Engineer: The target is a LexA repressor DNA-binding domain-containing protein from Hyphomicrobiales: MSQKSGTARPTGSHRFTQKQGQYLAFIHVYAHMFHQPPAEADMQRHFRVSPPSVHQMVLGLERDGLISRLPGVARSIAILVPPDELPILEWLNIDPS

The starting design is an 85-residue minibinder: MSLEEMLRGEPGLMTNLIFLIEQLDEMEAAGPPTSPEAKERAKNSKEFAKAVFEEFEKRPEVLKKTPKSYQEKYKYYKEKYKDNQ

Predicted structure:
Amino acid sequence: MSQKSGTARPTGSHRFTQKQGQYLAFIHVYAHMFHQPPAEADMQRHFRVSPPSVHQMVLGLERDGLISRLPGVARSIAILVPPDELPILEWLNIDPS
Amino acid sequence: MSLEEMLRGEPGLMTNLIFLIEQLDEMEAAGPPTSPEAKERAKNSKEFAKAVFEEFEKRPEVLKKTPKSYQEKYKYYKEKYKDNQ
Repeated sequence: MSQKSGTARPTGSHRFTQKQGQYLAFIHVYAHMFHQPPAEADMQRHFRVSPPSVHQMVLGLERDGLISRLPGVARSIAILVPPDELPILEWLNIDPS
Repeated sequence: MSLEEMLRGEPGLMTNLIFLIEQLDEMEAAGPPTSPEAKERAKNSKEFAKAVFEEFEKRPEVLKKTPKSYQEKYKYYKEKYKDNQ
């Protein structure tokens, strides 16, 4: 009878998708490097995806409680996931030359 | 996760170098920063770059596992940022 005291935390890997995790990792590393969160355009360039795709991802992250943001305010994203739960940012977007 | 935690292990270190170089290339392509916000981002990026370069100096064998284009850009940006010498 301690279900109420525990968090409603899924067991295993289902807190956020692998794709969501990569966006969270990018936001974290970017903010660490620049001391500001990324704009959506920064994510468009990094992930090489369209503006509507990035915006839908940001809305999904917000809906799922993984970030907060101020609508209409650039660079207002804040991560709500503890940093030690974030995956390492992958370098799949980089082709060898 | 702290910068040091993100740099632990080969995958993290390689990923942060590649991220750093990607961002530094974008900044060079955009030209000198013109807004106060862009100037602040440029200033703060130097501290991140120095931390990444210091970790690769400790483990140069990991650098050799990155694509050669990133190895060349590591040398270019490390020279550009060597105001500690």

Where do they meet?

Analyst: Binder helices lie against a target helix bearing Phe26, Val29, Tyr30, Met33 and Phe34. The site extends to target Arg45 and His46, and to a loop containing Leu89 and Trp91. All structures and outcomes here are predictions, with no measured affinities behind them. Each variant is compared with the reference, the best design so far.

Engineer: What do E37I and N44D do to the starting design?

Analyst: Predicted affinity decreases sharply, and no reliable pose emerges. In the reference, binder Glu37 only grazes the target, while Asn44 hydrogen-bonds to target His35 and the Phe34 backbone. Aspartate lacks the amide's hydrogen-bond donor, which may matter, though the edits are not separated.

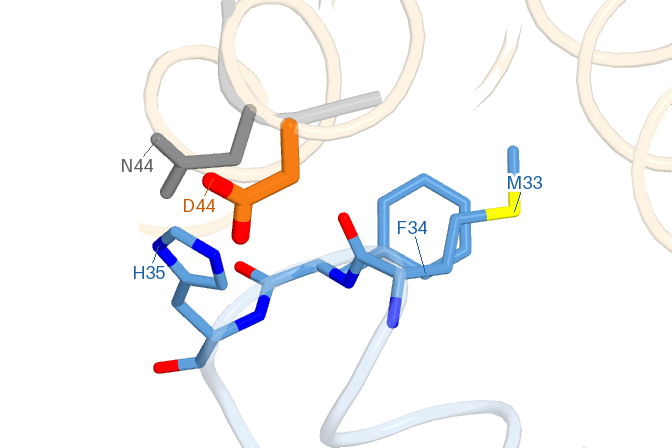
N44D is overlaid on the reference pose, with the old side chain gray, the new one orange, and target Met33, Phe34 and His35 blue. The close-ups each come from a single predicted structure, whose polar contacts are dashed; some don't hold up in repeat predictions, and the text doesn't count them.

Engineer: How about E22R with S69E?

Analyst: The pair is strongly disfavored by the calculation and cannot be placed with confidence. Binder Glu22 hydrogen-bonds to target His46, whereas Ser69 has no stable partner. A long, positive arginine may sit badly so near target Arg45.

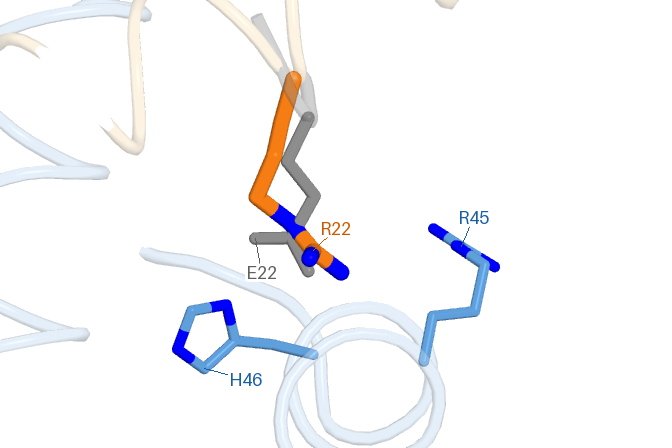
E22R is shown with target Arg45 and His46.

Engineer: And F19I, E22Q and E47Q?

Analyst: This is a much poorer predicted binder, with an uncertain pose. Binder Phe19 nestles among target Phe26, Val29, Tyr30 and Met33, a hydrophobic patch that isoleucine may underfill. The other edits remove charges beside target His46 and His35, so the blame could be shared.

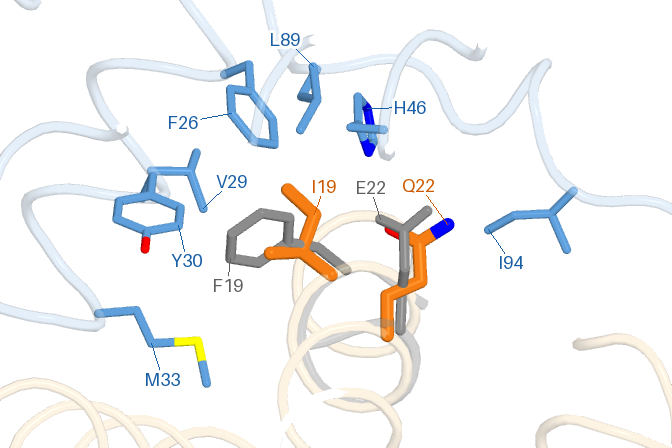
F19I and E22Q are overlaid on the reference pose near target Phe26, Tyr30 and His46.

Engineer: What happens with N16R and L24K?

Analyst: They are predicted to weaken binding greatly, leaving no dependable complex. Binder Asn16 and Leu24 only brush target Val29 and Met33, respectively. Long, charged replacements plausibly crowd those nonpolar residues.

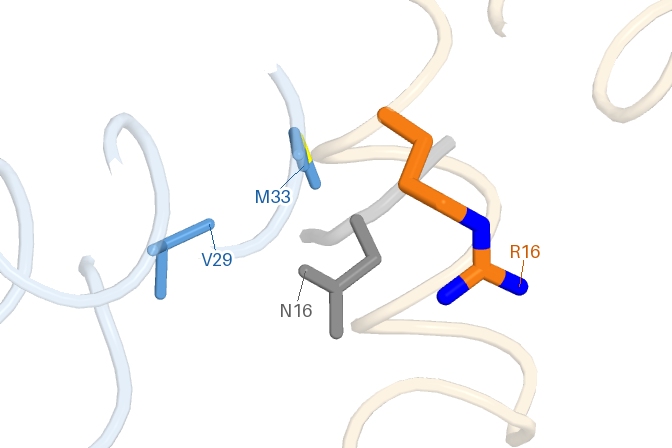
N16R appears beside target Val29 and Met33.

Engineer: What about M1Q with S45I?

Analyst: Predicted affinity increases greatly, and this becomes the reference. Binder Gln1 keeps methionine's contact with target Pro83. Binder Ile45 rests on target Phe34, where serine meets both Met33 and Phe34. The pose shifts, adding contacts with target Val29, Ile88 and Leu89 while giving up those with Gln36. Isoleucine may suit this greasy surface better, but neither edit is isolated.

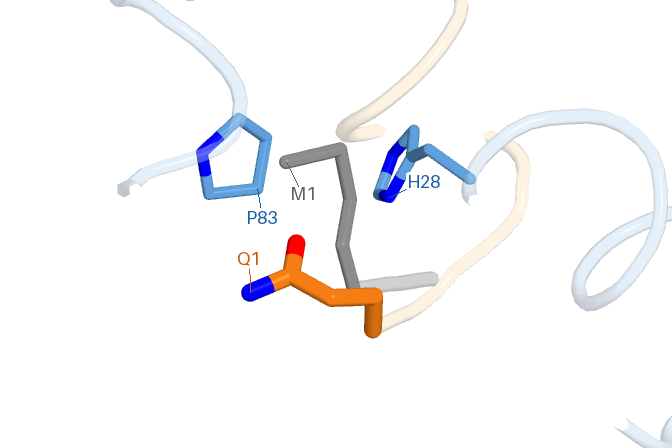
M1Q is shown near target His28 and Pro83, with the old binder overlaid on the new pose.

Engineer: How do F19Y and Y70R fare?

Analyst: They are predicted to be highly deleterious, with no trustworthy pose. In the reference, binder Tyr70 lies against target Trp91 and Ile94 and hydrogen-bonds to the Leu92 backbone. Arginine may forfeit that fit, while tyrosine at binder position 19 would push a hydroxyl into the hydrophobic patch.

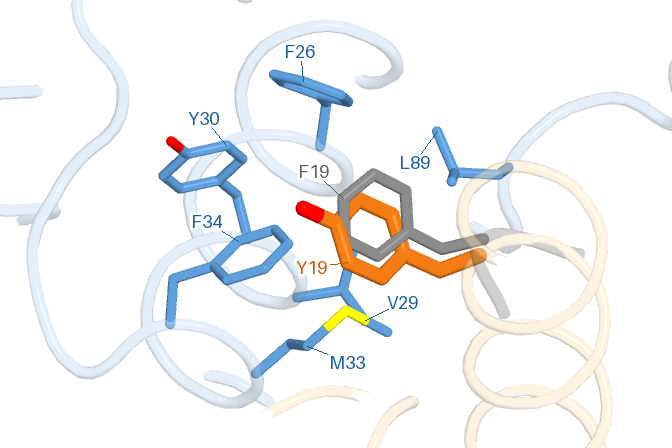
F19Y is overlaid on the reference pose among target Phe26, Val29, Tyr30 and Met33.

Engineer: And I18R, I21V and E22D together?

Analyst: The calculation strongly disfavors them and settles on no clear pose. Binder Ile18 sits against target Leu89, Trp91 and Leu92, probably a poor home for a charge. The shorter Asp22 might also miss target His46. Binder Ile21 has little contact to lose.

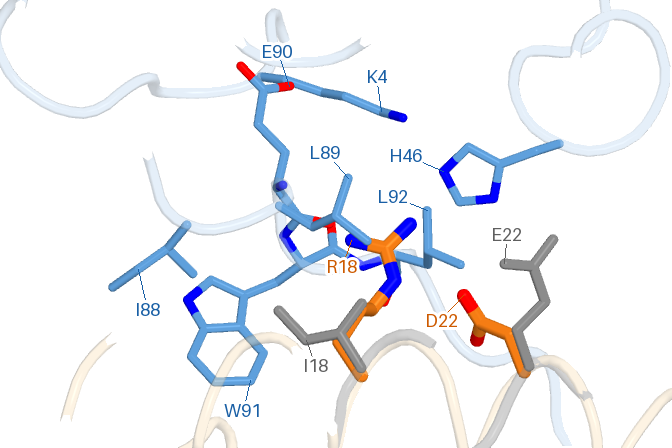
I18R and E22D are overlaid on the reference pose near target His46, Leu89 and Trp91.

Engineer: What comes of P11N, N16A and F56M?

Analyst: They are predicted to strengthen binding, and all three enter the reference. Before and after, binder position 11 touches target Ile88, position 16 grazes target Val29, and position 56 has no lasting contact. Elsewhere, binder Gln1 gains a hydrogen bond to target His28, while some packing on Trp91 disappears. The contacts offer no clear explanation.

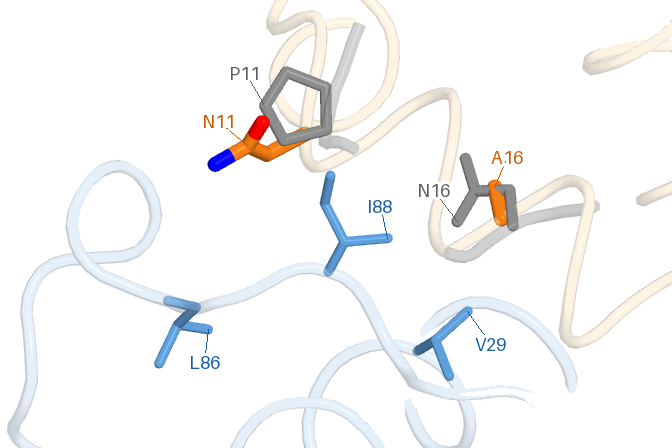
P11N and N16A are drawn with target Val29, Leu86 and Ile88.

Engineer: What about A16D and Q23R?

Analyst: Predicted affinity decreases steeply. Binder Asp16 still grazes target Val29, and binder Arg23 keeps glutamine's contacts with target Met33 and Phe34, so both put charge beside nonpolar side chains, a likely cost. Binder Gln1 also loses hold of target His28 and Pro83.

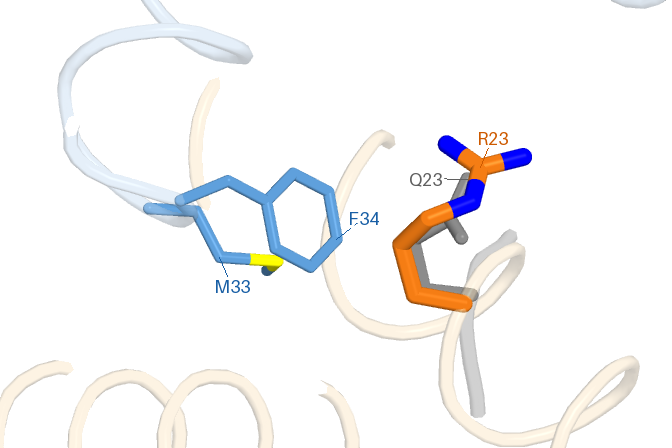
Q23R appears with target Met33 and Phe34.

Engineer: How do T15Y, I18A and N44R compare?

Analyst: They make a far poorer predicted binder. Binder Tyr15 reaches new neighbors but loses threonine's hydrogen bond to the target Leu89 backbone, and Ala18 gives up isoleucine's packing on target Leu89 and Trp91. Binder Arg44 gains a hydrogen bond to target His35. The pose shifts, perhaps because the altered side-chain sizes no longer match the target loop.

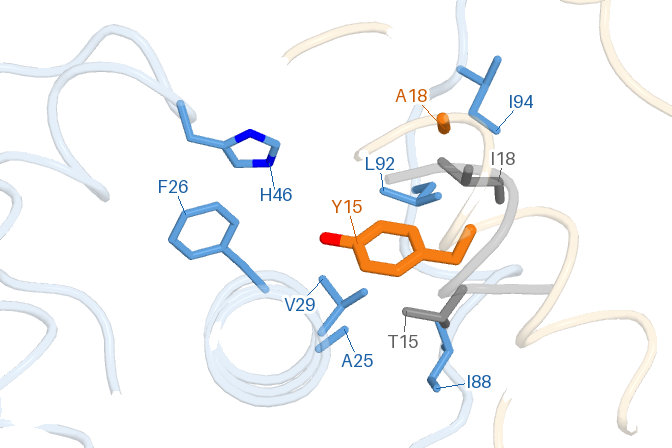
T15Y and I18A are shown with target Phe26, Val29, Ile88, Leu92 and Ile94.

Engineer: And Q1D, S2D and I45L?

Analyst: This set is predicted to be deleterious. Binder Asp1 loses glutamine's contacts with target His28 and Pro83, while binder position 2 stays marginal. Leucine at binder position 45 leans on target Met33 instead of Phe34. Either change in contacts, or the added charge, could be responsible.

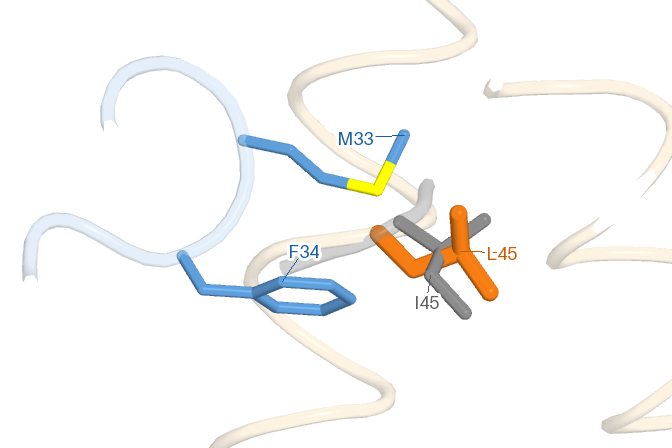
I45L is drawn beside target Met33 and Phe34.

Engineer: What do L3K, F19L and E22Y do?

Analyst: They are predicted to weaken binding. Binder Lys3 retains little of leucine's contact with target His32. Binder Leu19 stays in the hydrophobic patch but no longer reaches target Phe34 or Leu89. Binder Tyr22 hydrogen-bonds to the target Arg45 backbone instead of His46. Thinner packing is a plausible cause.

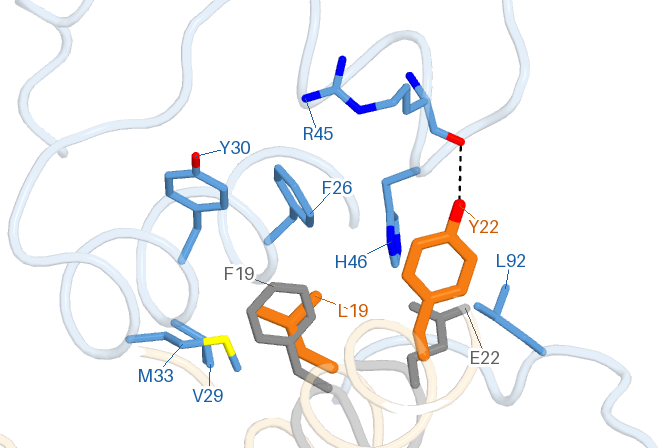
F19L and E22Y appear with target Phe26, Tyr30, Met33, Arg45 and His46.

Engineer: What about I18L with F48Q?

Analyst: The pair is heavily disfavored by the calculation, and its placement is unresolved. Binder Phe48 covers target Val29, His32 and Met33, which a polar glutamine would probably do poorly. Leucine's different branching may also disturb the fit against target Leu89 and Trp91.

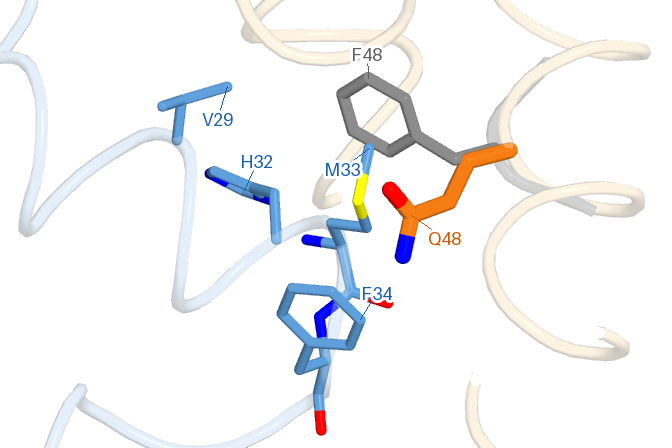
F48Q is overlaid on the reference pose near target Val29, His32 and Met33.

Engineer: And F19Y with F48N?

Analyst: Predicted affinity decreases drastically, with no reliable pose to inspect. Both binder phenylalanines contact target Val29 and Met33 in the reference. Making them more polar probably raises the cost of shedding water there, though their separate effects are unknown.

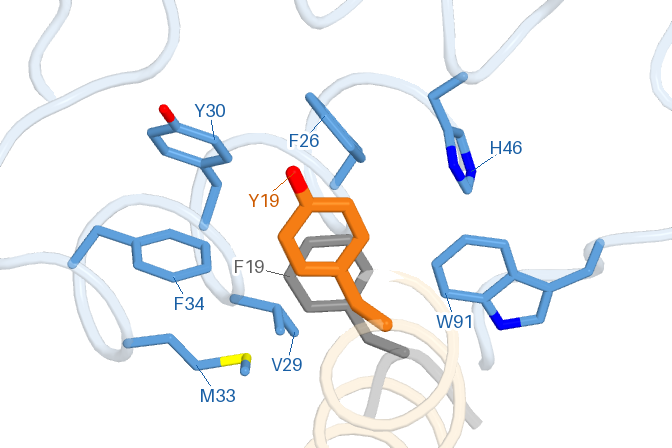
F19Y is shown among target Phe26, Val29, Tyr30, Met33 and Phe34.

Engineer: How do M6F and S69E fare?

Analyst: They are predicted to be neutral, so the reference stands. Binder Phe6 meets target His28, Val29 and His32 just as methionine does, suggesting room for either hydrophobic shape. Binder position 69 only skims the target loop in both designs.

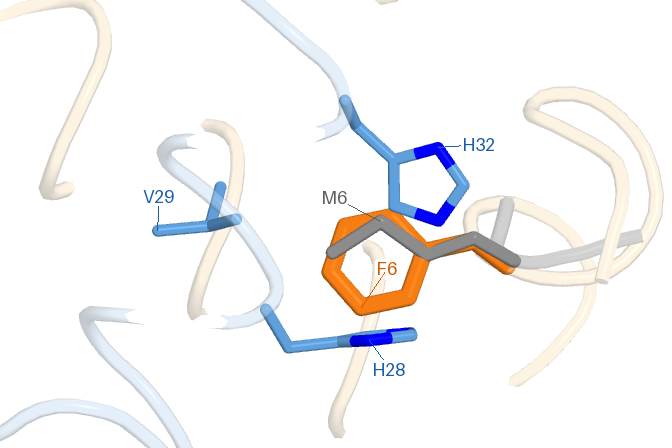
M6F appears with target His28, Val29 and His32.

Engineer: What about S69H and K73E?

Analyst: Predicted affinity is essentially unchanged, and neither is kept. Binder position 69 loses only a faint touch on target Asp95, and binder position 73 has no steady partner with either charge.

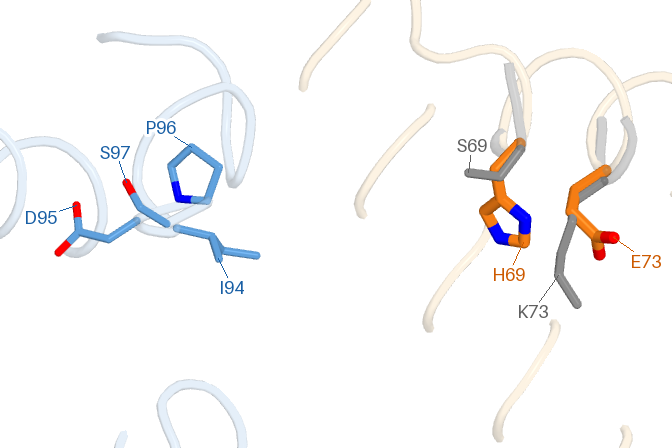
S69H and K73E are drawn with target Ile94, Asp95, Pro96 and Ser97.

Engineer: And E22V, R41L and S69A?

Analyst: The combination is predicted to be neutral and is not carried forward. Binder Val22 loses the hydrogen bond to target His46 but touches Leu92. Binder Leu41 keeps arginine's contact with target Phe34, and binder Ala69 settles against target Ile94 and Pro96. New packing may offset the lost bond, so binder Glu22 appears replaceable in this setting.

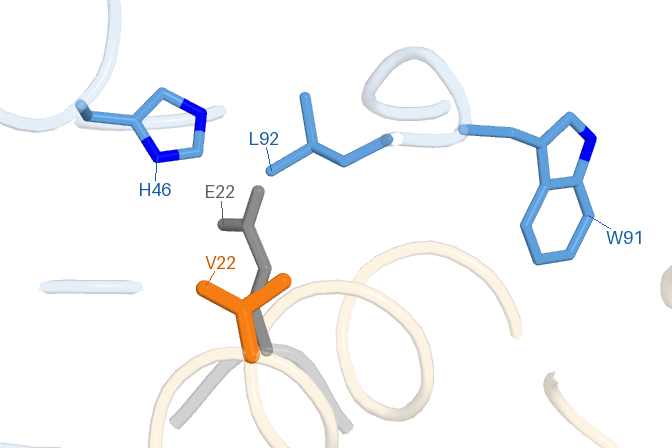
E22V is shown with target His46, Trp91 and Leu92.

Engineer: What happens with Q1I and Q23I?

Analyst: They are predicted to weaken binding severely. Binder Ile1 loses the hydrogen bond to target His28, though it still touches Pro83 and makes a backbone hydrogen bond to His32. Binder Ile23 retains contact with target Met33 and Phe34, while binder Asn44 slips off Phe34. These modest changes do not fully explain so large a drop.

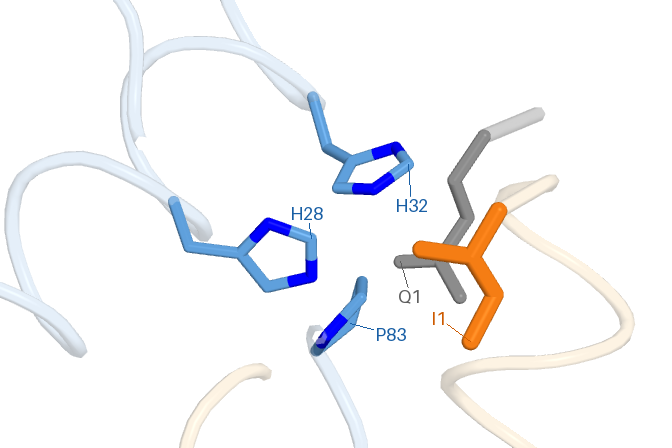
Q1I appears beside target His28, His32 and Pro83.

Engineer: How about N11P and M56F?

Analyst: These reversions are favored by the calculation and give the new reference. Binder position 11 still touches target Ile88, and binder position 56 remains off the interface. Binder Met14, Ile18 and Glu22 gain packing on target Trp91, Leu92 and His46, respectively. Proline may steady the start of its helix, or phenylalanine the binder's fold. By inference, N16A accounts for the earlier gain made alongside P11N and F56M.

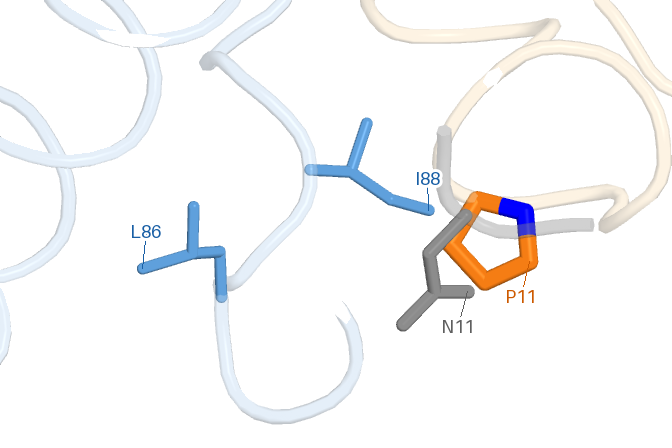
N11P is drawn with target Leu86 and Ile88.

Engineer: Which design is best overall?

Analyst: This reference, a far better predicted binder than the start, with a confidently modelled interface. It carries M1Q, N16A and S45I: QSLEEMLRGEPGLMTALIFLIEQLDEMEAAGPPTSPEAKERAKNIKEFAKAVFEEFEKRPEVLKKTPKSYQEKYKYYKEKYKDNQ

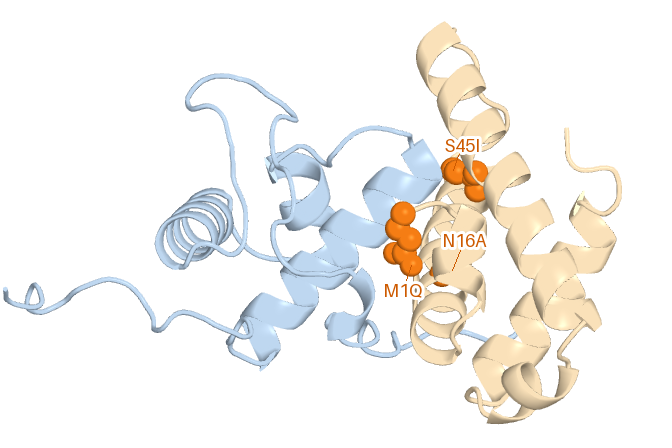
The whole complex shows the target in pale blue and the binder in pale orange, with the M1Q, N16A and S45I side chains as orange spheres.

Engineer: So what does this target want from a binder?

Analyst: The predictions favor a well-fitted hydrophobic center: binder Phe19, Ile45 and Phe48 over the target helix around Met33, and binder Met14 and Ile18 against the target loop around Trp91. Around it, the favored designs keep binder Thr15 bonded to the target Leu89 backbone and Gln1 bonded to target His28, with a small alanine at binder position 16 and neutral amides at 23 and 44.

Binder positions 6, 41, 69 and 73 appear more tolerant, and 22 accepts valine in one combination. The predictions argue against charge at binder positions 16, 18 and 23, bulk at 15, and smaller or more polar replacements at 19 and 48. Because the edits come in groups, each of these preferences remains an inference.